Biochemist: The target is a UspA domain protein from Micrococcaceae.

Target sequence: MNTEERIVVGVDGSEFSTAALQLAGRMARSLNAPLEIITCLGTSDFYLASHMPAGRVPSMEELEETAKRLVDQAVERAFGAEPPARLSRTVKFGPPAKTLVDESRDAQLLVVGRRGEGGFLTQVMGSVSGACAAHAHCPVLVVGQDSKVAEPEPGPTSG

Starting minibinder: QRFGFGPPRPRVSQLPGFRPDDPILRGVEVILPADRESALRVLAALTGSEEAAERFLDELEAAA

Backbone model:
Amino acid sequence: MNTEERIVVGVDGSEFSTAALQLAGRMARSLNAPLEIITCLGTSDFYLASHMPAGRVPSMEELEETAKRLVDQAVERAFGAEPPARLSRTVKFGPPAKTLVDESRDAQLLVVGRRGEGGFLTQVMGSVSGACAAHAHCPVLVVGQDSKVAEPEPGPTSG
Amino acid sequence: QRFGFGPPRPRVSQLPGFRPDDPILRGVEVILPADRESALRVLAALTGSEEAAERFLDELEAAA
């Protein structure tokens, strides 16, 4: 098939990213679709900045490298040894809400977490999930804290 | 056109005819698209039941 639409999952490297990735991977398998992980960098990227060495103003390149590292960790937690066969990772620069809404035009499904970090923000609908709910051009799945992280399924030839 | 209503925000466990047997589906909120075909495809894949997905969309439209 030469017109398969992708599934997009927005990931910010938080603990909610694992459940979102697992659901997105399950949907990619069920829909036989490629899965693209999109991580957005912006000026208010507080969670990502907290994983940088203190006392430096990070460059865009450093933020991108840090985002890629956090995404790789989330992929490892979500899928272990069995990542989706057609998985890609993309860092985008710009406001996360607008970026994901724009990306939804070419996606069959958008998956986002309710909030992208733990602690005091876990019970508040984030601006990203709210904007996606109002403006996305495809169906949206919002993964909250009530979703349980499932262990990755072993391969058919596990030994 | 679209379904003629704003984006609904139902949790999967609140969808008629769906069974939240899968723990990863607990607490998932679904925002449906304007076109029925896309909504049906996603809901059927999410729940594993094309029949339940169609029934849900029929009920959603009839509630207007």

Structural biologist: Nothing here is measured in a lab: the structures and the effect of each change are computed predictions.

Biochemist: The first candidate changes the binder's proline 7 to arginine, isoleucine 24 to leucine and glycine 48 to arginine. What happens?

Structural biologist: Predicted binding is stronger, and this becomes the running best. All three sit in loops. Pro7 has no lasting contact, whereas Arg7 hydrogen-bonds to the backbone of target Ala133 and Ala136. Leu24 gives up a backbone hydrogen bond to target Ser147 but spreads along a target helix, adding Ala19 and Arg26 to Gln22 and Leu23. Position 48 makes no steady contact either way. Arg7 and Leu24 are plausible contributors, though neither is isolated.

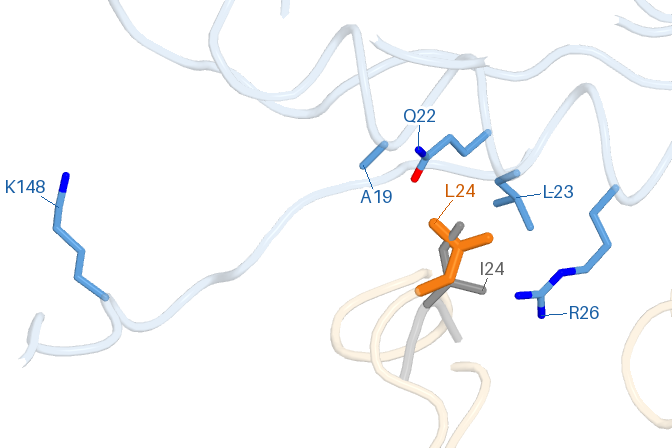
Isoleucine 24 to leucine near target Ala19, Gln22, Leu23 and Arg26, with the old side chain gray, the new one orange and target residues blue. Throughout, dashed lines are the polar contacts of just the one model drawn; only those that persist from model to model count as bonds in the text.

Biochemist: What about aspartate 22 to glutamate, leucine 25 to aspartate and glutamate 29 to phenylalanine?

Structural biologist: That is computed to be very unfavorable, with no reliable placement of the binder. In the running best, loop residue Asp22 forms a salt bridge with target Arg26, and Leu25 grazes target Leu23. Strand residue Glu29 pairs its backbone with target Val142 and its charge with target Arg114. Phenylalanine cannot keep that charge pairing, but the cause remains uncertain.

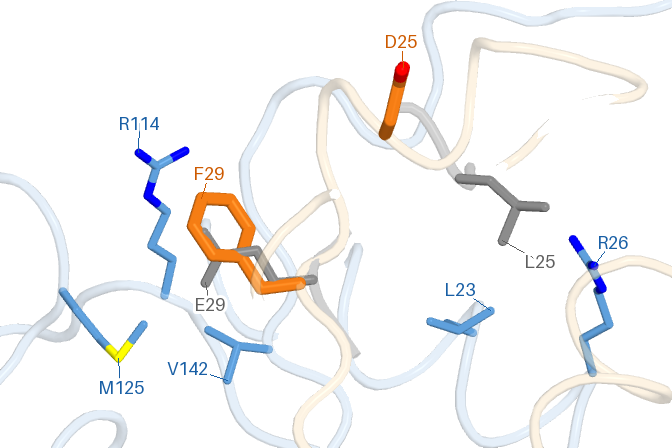
Glutamate 29 to phenylalanine and leucine 25 to aspartate, with target Leu23, Arg26, Arg114 and Val142.

Biochemist: And leucine 24 to valine, arginine 41 to asparagine and leucine 46 to methionine?

Structural biologist: Predicted binding is much weaker. The shorter Val24 loses target Ala19 and Arg26. On the binder's helix, Asn41 drops arginine's hydrogen bond to target Gln108, while Met46 keeps target Met27 and Leu141. Binder Ser38 and Val42 also lose packing, so the helix may sit less snugly.

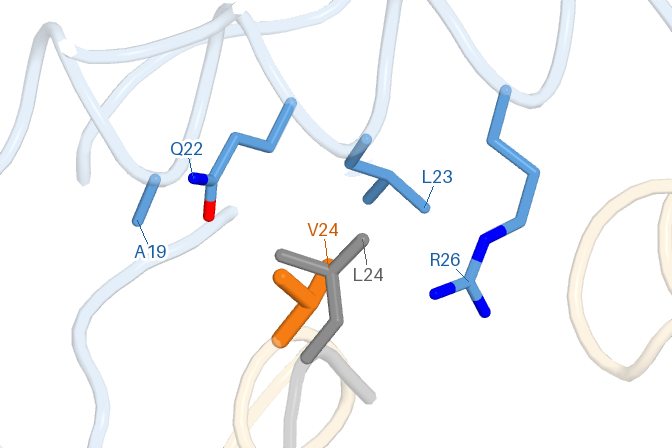
Leucine 24 to valine beside target Ala19, Gln22, Leu23 and Arg26.

Biochemist: How do isoleucine 31 to tryptophan and alanine 45 to histidine fare?

Structural biologist: The pair is computed to be unfavorable. On the second strand, Trp31 retains the backbone hydrogen bond to target Val140 but no longer packs against it, perhaps being too bulky. On the helix, His45 trades contact with target Met27 for hydrogen bonds to target Ser30. Added polar bonds need not outweigh lost nonpolar fit.

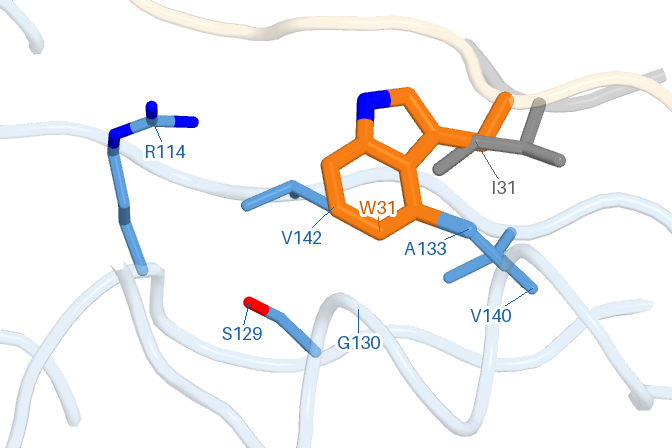
Isoleucine 31 to tryptophan near target Ala133, Val140 and Val142.

Biochemist: Take proline 10 to phenylalanine with alanine 34 to proline.

Structural biologist: Predicted binding is much stronger, and both carry forward into the new running best. Neither position, in the first strand and a loop respectively, holds a target contact before or after. Elsewhere, binder Arg7 gains packing against target Ala134 and His135, Ile31 exchanges target Val142 for Cys132, and Ala45 leaves target Met27. The effect looks indirect: phenylalanine suits a strand better than proline, and proline can stiffen a loop.

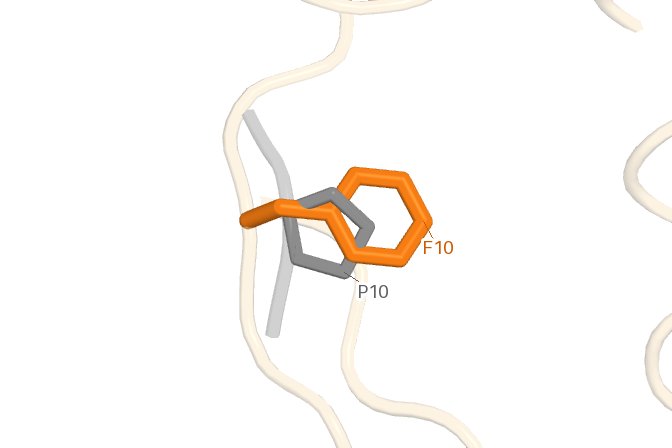
Proline 10 to phenylalanine, with no target residue close enough to draw.

Biochemist: What comes of leucine 25 to tryptophan, serine 38 to asparagine and arginine 41 to methionine?

Structural biologist: They weaken predicted binding. Trp25 rests more fully on target Leu23, Asn38 keeps serine's contact with target Pro139, and Met41 remains marginal, like the arginine. Binder Pro23 and Leu24 gain backbone hydrogen bonds, but Val28 loses target Leu141. The loop may be shifting at the expense of hydrophobic packing.

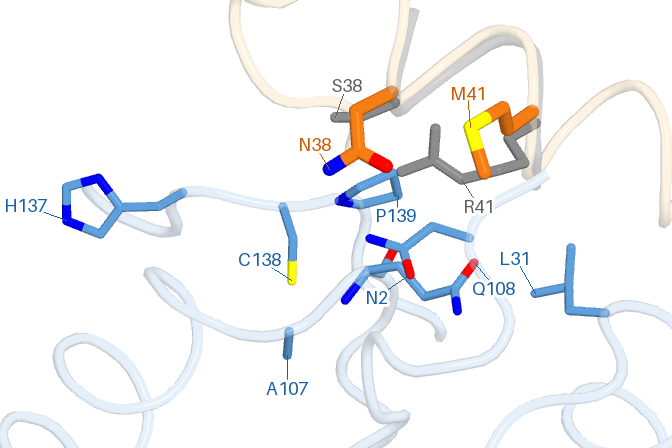
Serine 38 to asparagine and arginine 41 to methionine, near target Leu31, Gln108 and Pro139.

Biochemist: Suppose we change glutamate 29 to leucine, isoleucine 31 to proline and alanine 39 to lysine.

Structural biologist: The result is computed to be strongly unfavorable, and no dependable complex emerges. Binder Glu29 and Ile31 normally pair their backbones with target Val142 and Val140, while helix residue Ala39 only skims target Pro139. Proline lacks the amide hydrogen used in strand pairing, making Pro31 a natural suspect, though the other substitutions may contribute.

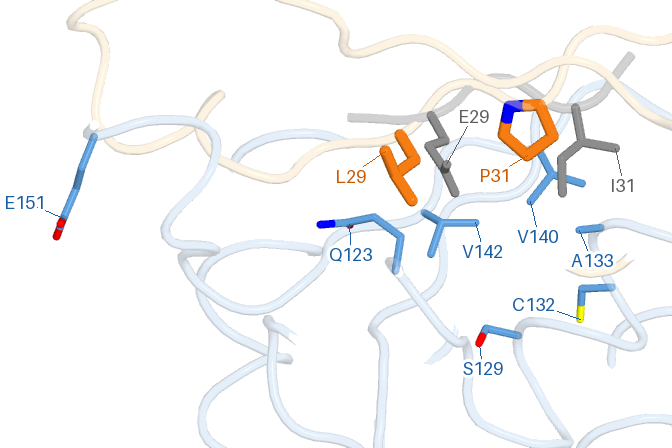
Isoleucine 31 to proline and glutamate 29 to leucine, with target Cys132, Ala133, Val140 and Val142.

Biochemist: What of arginine 7 to glutamate with the binder's arginine 26 to tyrosine?

Structural biologist: Predicted binding falls sharply. Arg7 hydrogen-bonds to the backbone of target Ala134 and Ala136, at the end of a helix, and Glu7 makes no lasting contact. Exposed carbonyls there should welcome a positive hydrogen-bond donor and repel a carboxylate. In its own loop, Tyr26 also gives up arginine's contact with target Asp146, so the loss may be shared.

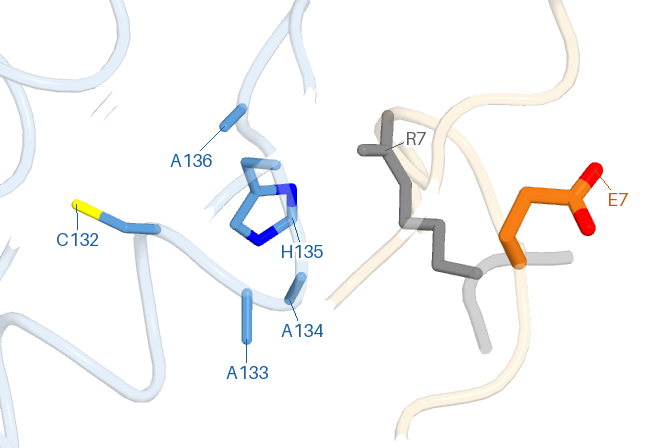
Arginine 7 to glutamate beside target residues Cys132 through Ala136.

Biochemist: And arginine 11 to tyrosine with aspartate 22 to glutamate?

Structural biologist: This candidate is computed to be unfavorable. On the first strand, position 11 swaps a faint contact with target Asp146 for one with target Arg114. Glu22 preserves the salt bridge to target Arg26, but its extra length may nudge the loop, since binder Leu24 loses target Ala19. Ile31 also loses target Cys132.

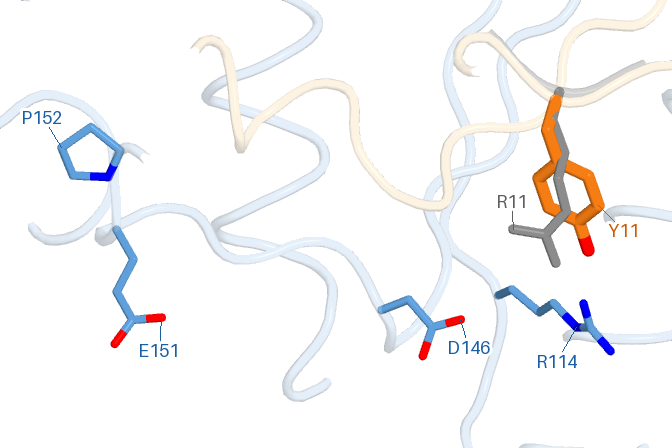
Arginine 11 to tyrosine near target Arg114 and Asp146.

Biochemist: How about proline 33 to alanine, serine 38 to aspartate and leucine 46 to phenylalanine?

Structural biologist: Much weaker binding is predicted. Loop residue Ala33 keeps target Pro139 but loses Cys138, and Asp38 brings a charge against that nonpolar proline. Phe46 reaches beyond target Met27 to Leu23 and Leu141, while binder Val28 loses Leu141. The ring may displace a neighbor rather than fill empty space.

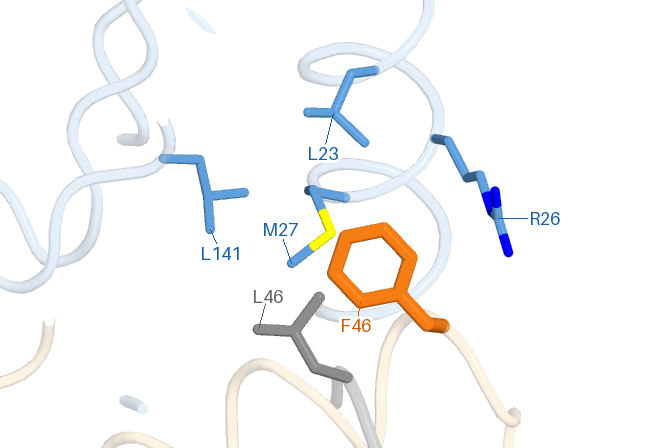
Leucine 46 to phenylalanine among target Leu23, Met27 and Leu141.

Biochemist: What happens with arginine 7 to phenylalanine and valine 28 to isoleucine?

Structural biologist: Together they are computed to be highly unfavorable. Phe7 lies against target Ala133 and Ala136 and makes a backbone hydrogen bond, but its ring cannot replace arginine's donors. Ile28, just before the second strand, keeps target Leu23 and loses Leu141 despite being larger. Either loss could matter.

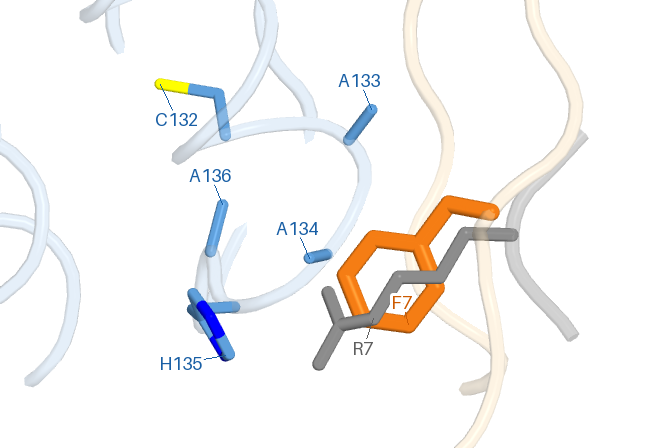
Arginine 7 to phenylalanine near target Ala133, Ala134, His135 and Ala136.

Biochemist: Consider valine 30 to methionine, leucine 32 to phenylalanine and alanine 39 to glycine.

Structural biologist: Predicted binding weakens. Strand residue Met30 still meets target Leu141, loop residue Phe32 loses a light touch on target Pro139, and Gly39 stays peripheral. Binder Ile31 loses target Cys132. Methionine favors strands less than valine, and glycine loosens helices, so the binder's own shape may suffer.

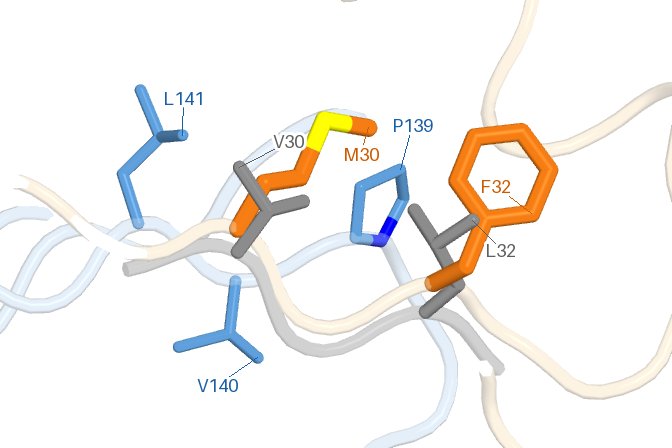
Valine 30 to methionine and leucine 32 to phenylalanine, beside target Pro139, Val140 and Leu141.

Biochemist: And leucine 24 to methionine, proline 33 to aspartate and arginine 41 to glutamine?

Structural biologist: The combination is computed to be unfavorable. Met24 misses target Ala19, and Gln41 stays at the fringe. Asp33 retains target Cys138 and Pro139 but replaces a rigid, nonpolar ring with a charge. Binder Arg7 also finds different backbone partners and loses packing against target Ala134 and His135, suggesting a small reseating.

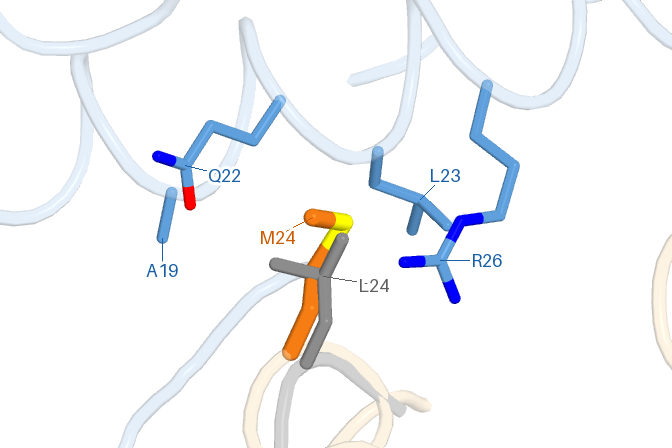
Leucine 24 to methionine with target Ala19, Gln22, Leu23 and Arg26.

Biochemist: What about arginine 7 to isoleucine with arginine 11 to tyrosine?

Structural biologist: Binding is predicted to be weaker. Ile7 merely brushes target Ala133 and Ala134, without arginine's hydrogen bonds, and Tyr11 again only skims target Arg114. This fits a preference for a long donor at position 7, although Tyr11 also appears in an earlier weaker candidate.

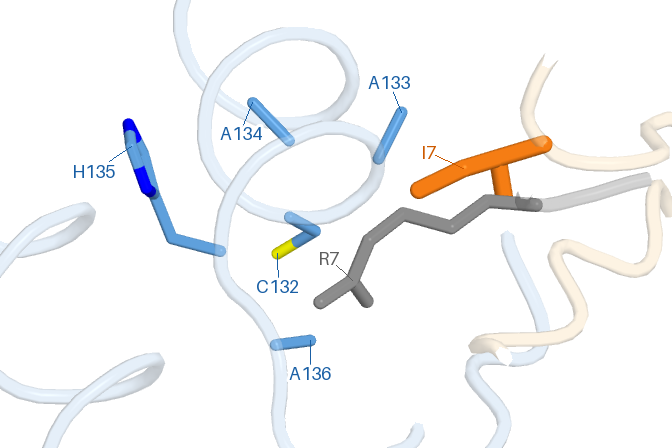
Arginine 7 to isoleucine beside target residues Cys132 through Ala136.

Biochemist: Take valine 30 to isoleucine and alanine 39 to methionine.

Structural biologist: These are computed to be very unfavorable. Ile30 still packs against target Leu141, and Met39, like alanine, hardly reaches target Pro139. Binder Ile31 loses target Cys132, but the contacts do not explain so large a drop.

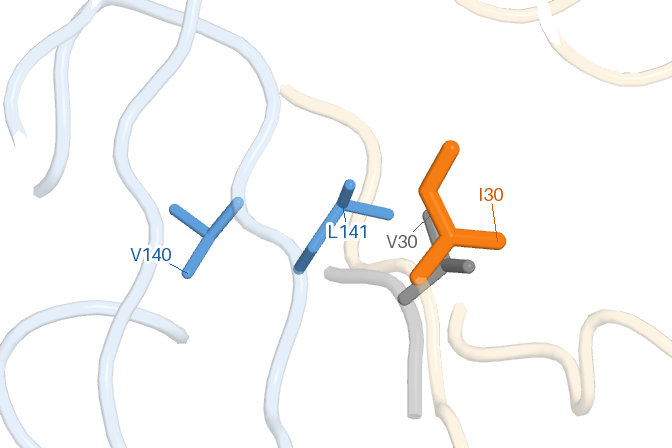
Valine 30 to isoleucine next to target Val140 and Leu141.

Biochemist: How do aspartate 22 to glutamate and arginine 41 to tyrosine do?

Structural biologist: Predicted binding is weaker. Glu22 keeps the salt bridge with target Arg26, while Tyr41 exchanges light contacts with target Asn2, Leu31 and Gln108 for packing against Met1. Binder Arg7 even gains a hydrogen bond to target Ala133, so the contacts offer no clear reason.

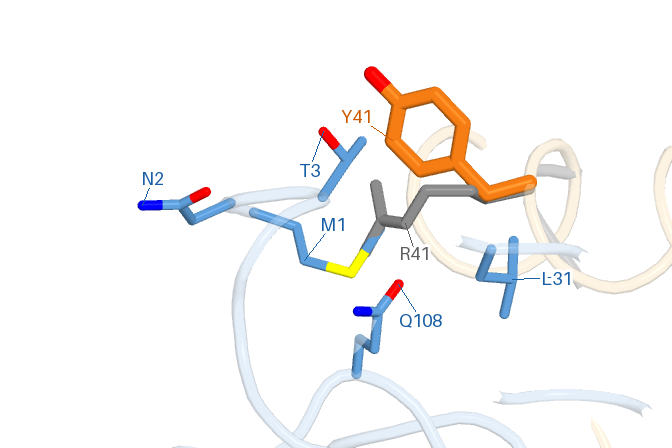
Arginine 41 to tyrosine near target Met1, Asn2, Leu31 and Gln108.

Biochemist: What follows from arginine 7 to proline, leucine 24 to proline and valine 42 to leucine?

Structural biologist: A large loss in predicted binding. Pro7 has no steady contact, and Pro24 retains only target Gln22. On the helix, Leu42 keeps target Leu109 but loses Pro139. Binder Val28, Ile31 and Pro33 shed packing too, so several anchors seem to loosen together.

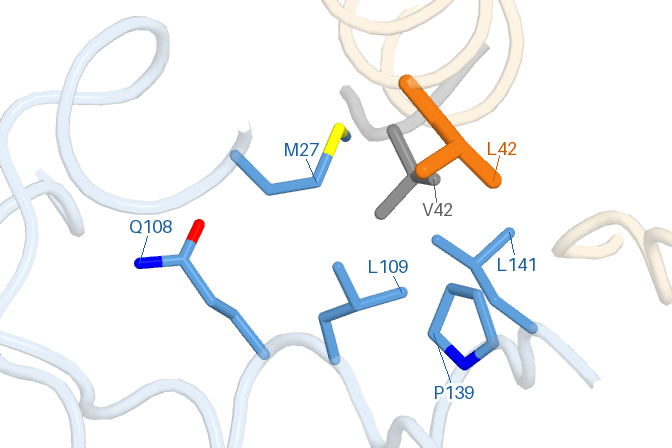
Valine 42 to leucine near target Leu109, Pro139 and Leu141.

Biochemist: And arginine 11 to glutamate, leucine 24 to valine and leucine 25 to tyrosine?

Structural biologist: The change is computed to be about neutral, so the running best stands. Glu11 drops a faint contact with target Asp146. Val24 loses target Ala19 but gains Ala150 and a backbone hydrogen bond to Ser147, while Tyr25 settles against target Leu23 and Arg26. These gains may compensate, and valine at 24 is evidently tolerable in some settings.

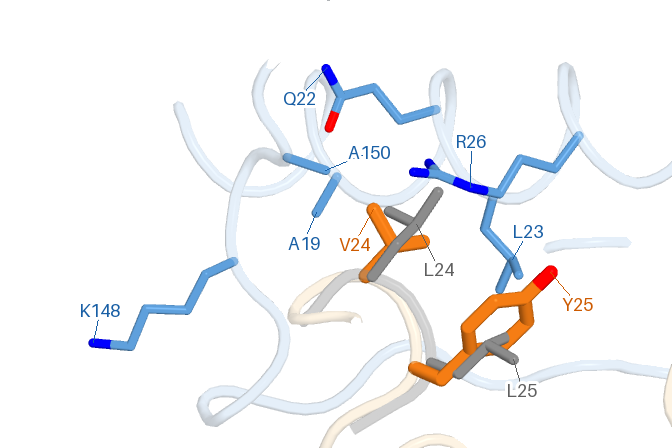
Leucine 24 to valine and leucine 25 to tyrosine, near target Ala19, Leu23, Arg26 and Ala150.

Biochemist: Which design is best overall?

Structural biologist: The fifth candidate, which carries Arg7, Phe10, Leu24, Pro34 and Arg48. Its modelled interface is confident, and its predicted binding is much stronger than the starting design's.

Final sequence: QRFGFGRPRFRVSQLPGFRPDDPLLRGVEVILPPDRESALRVLAALTRSEEAAERFLDELEAAA

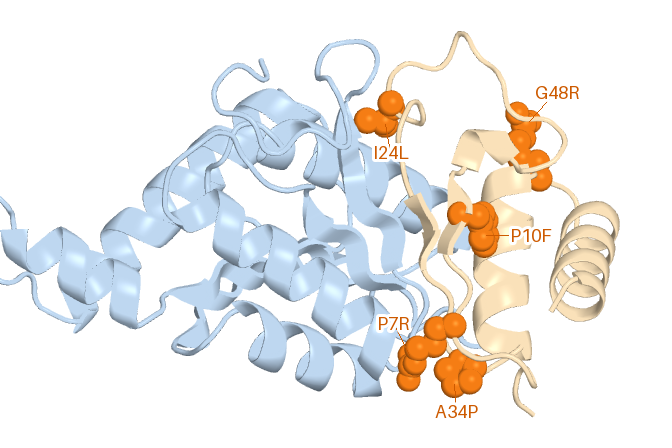
The final complex, with the target pale blue, the binder pale orange and side chains that differ from the start as orange spheres.

Biochemist: What does this target want from a binder?

Structural biologist: The predictions favor a strand whose backbone, at binder positions 29 and 31, pairs with target Val142 and Val140. Around it they favor modest nonpolar side chains: Val28 and Val30 against target Leu141, Ile31 against Cys132 and Ala133, and Pro33 against Cys138 and Pro139. The binder's helix adds a small Ser38 at target Pro139, and nonpolar Val42, Ala45 and Leu46 at target Leu109, Leu31 and Met27.

At the edges, they favor a long, positive donor at 7 for the backbone of target Ala134 and Ala136, aspartate at 22 facing target Arg26, and leucine at 24 along the target's Ala19 to Arg26 stretch. Phe10 and Pro34 are favored as a pair, probably for shaping the binder.

The predictions argue against proline in the pairing strand, extra bulk at 28, 30, 31 or 46, acids beside target Pro139, and giving up Arg7. Because every candidate combines substitutions, each single-position preference remains an inference.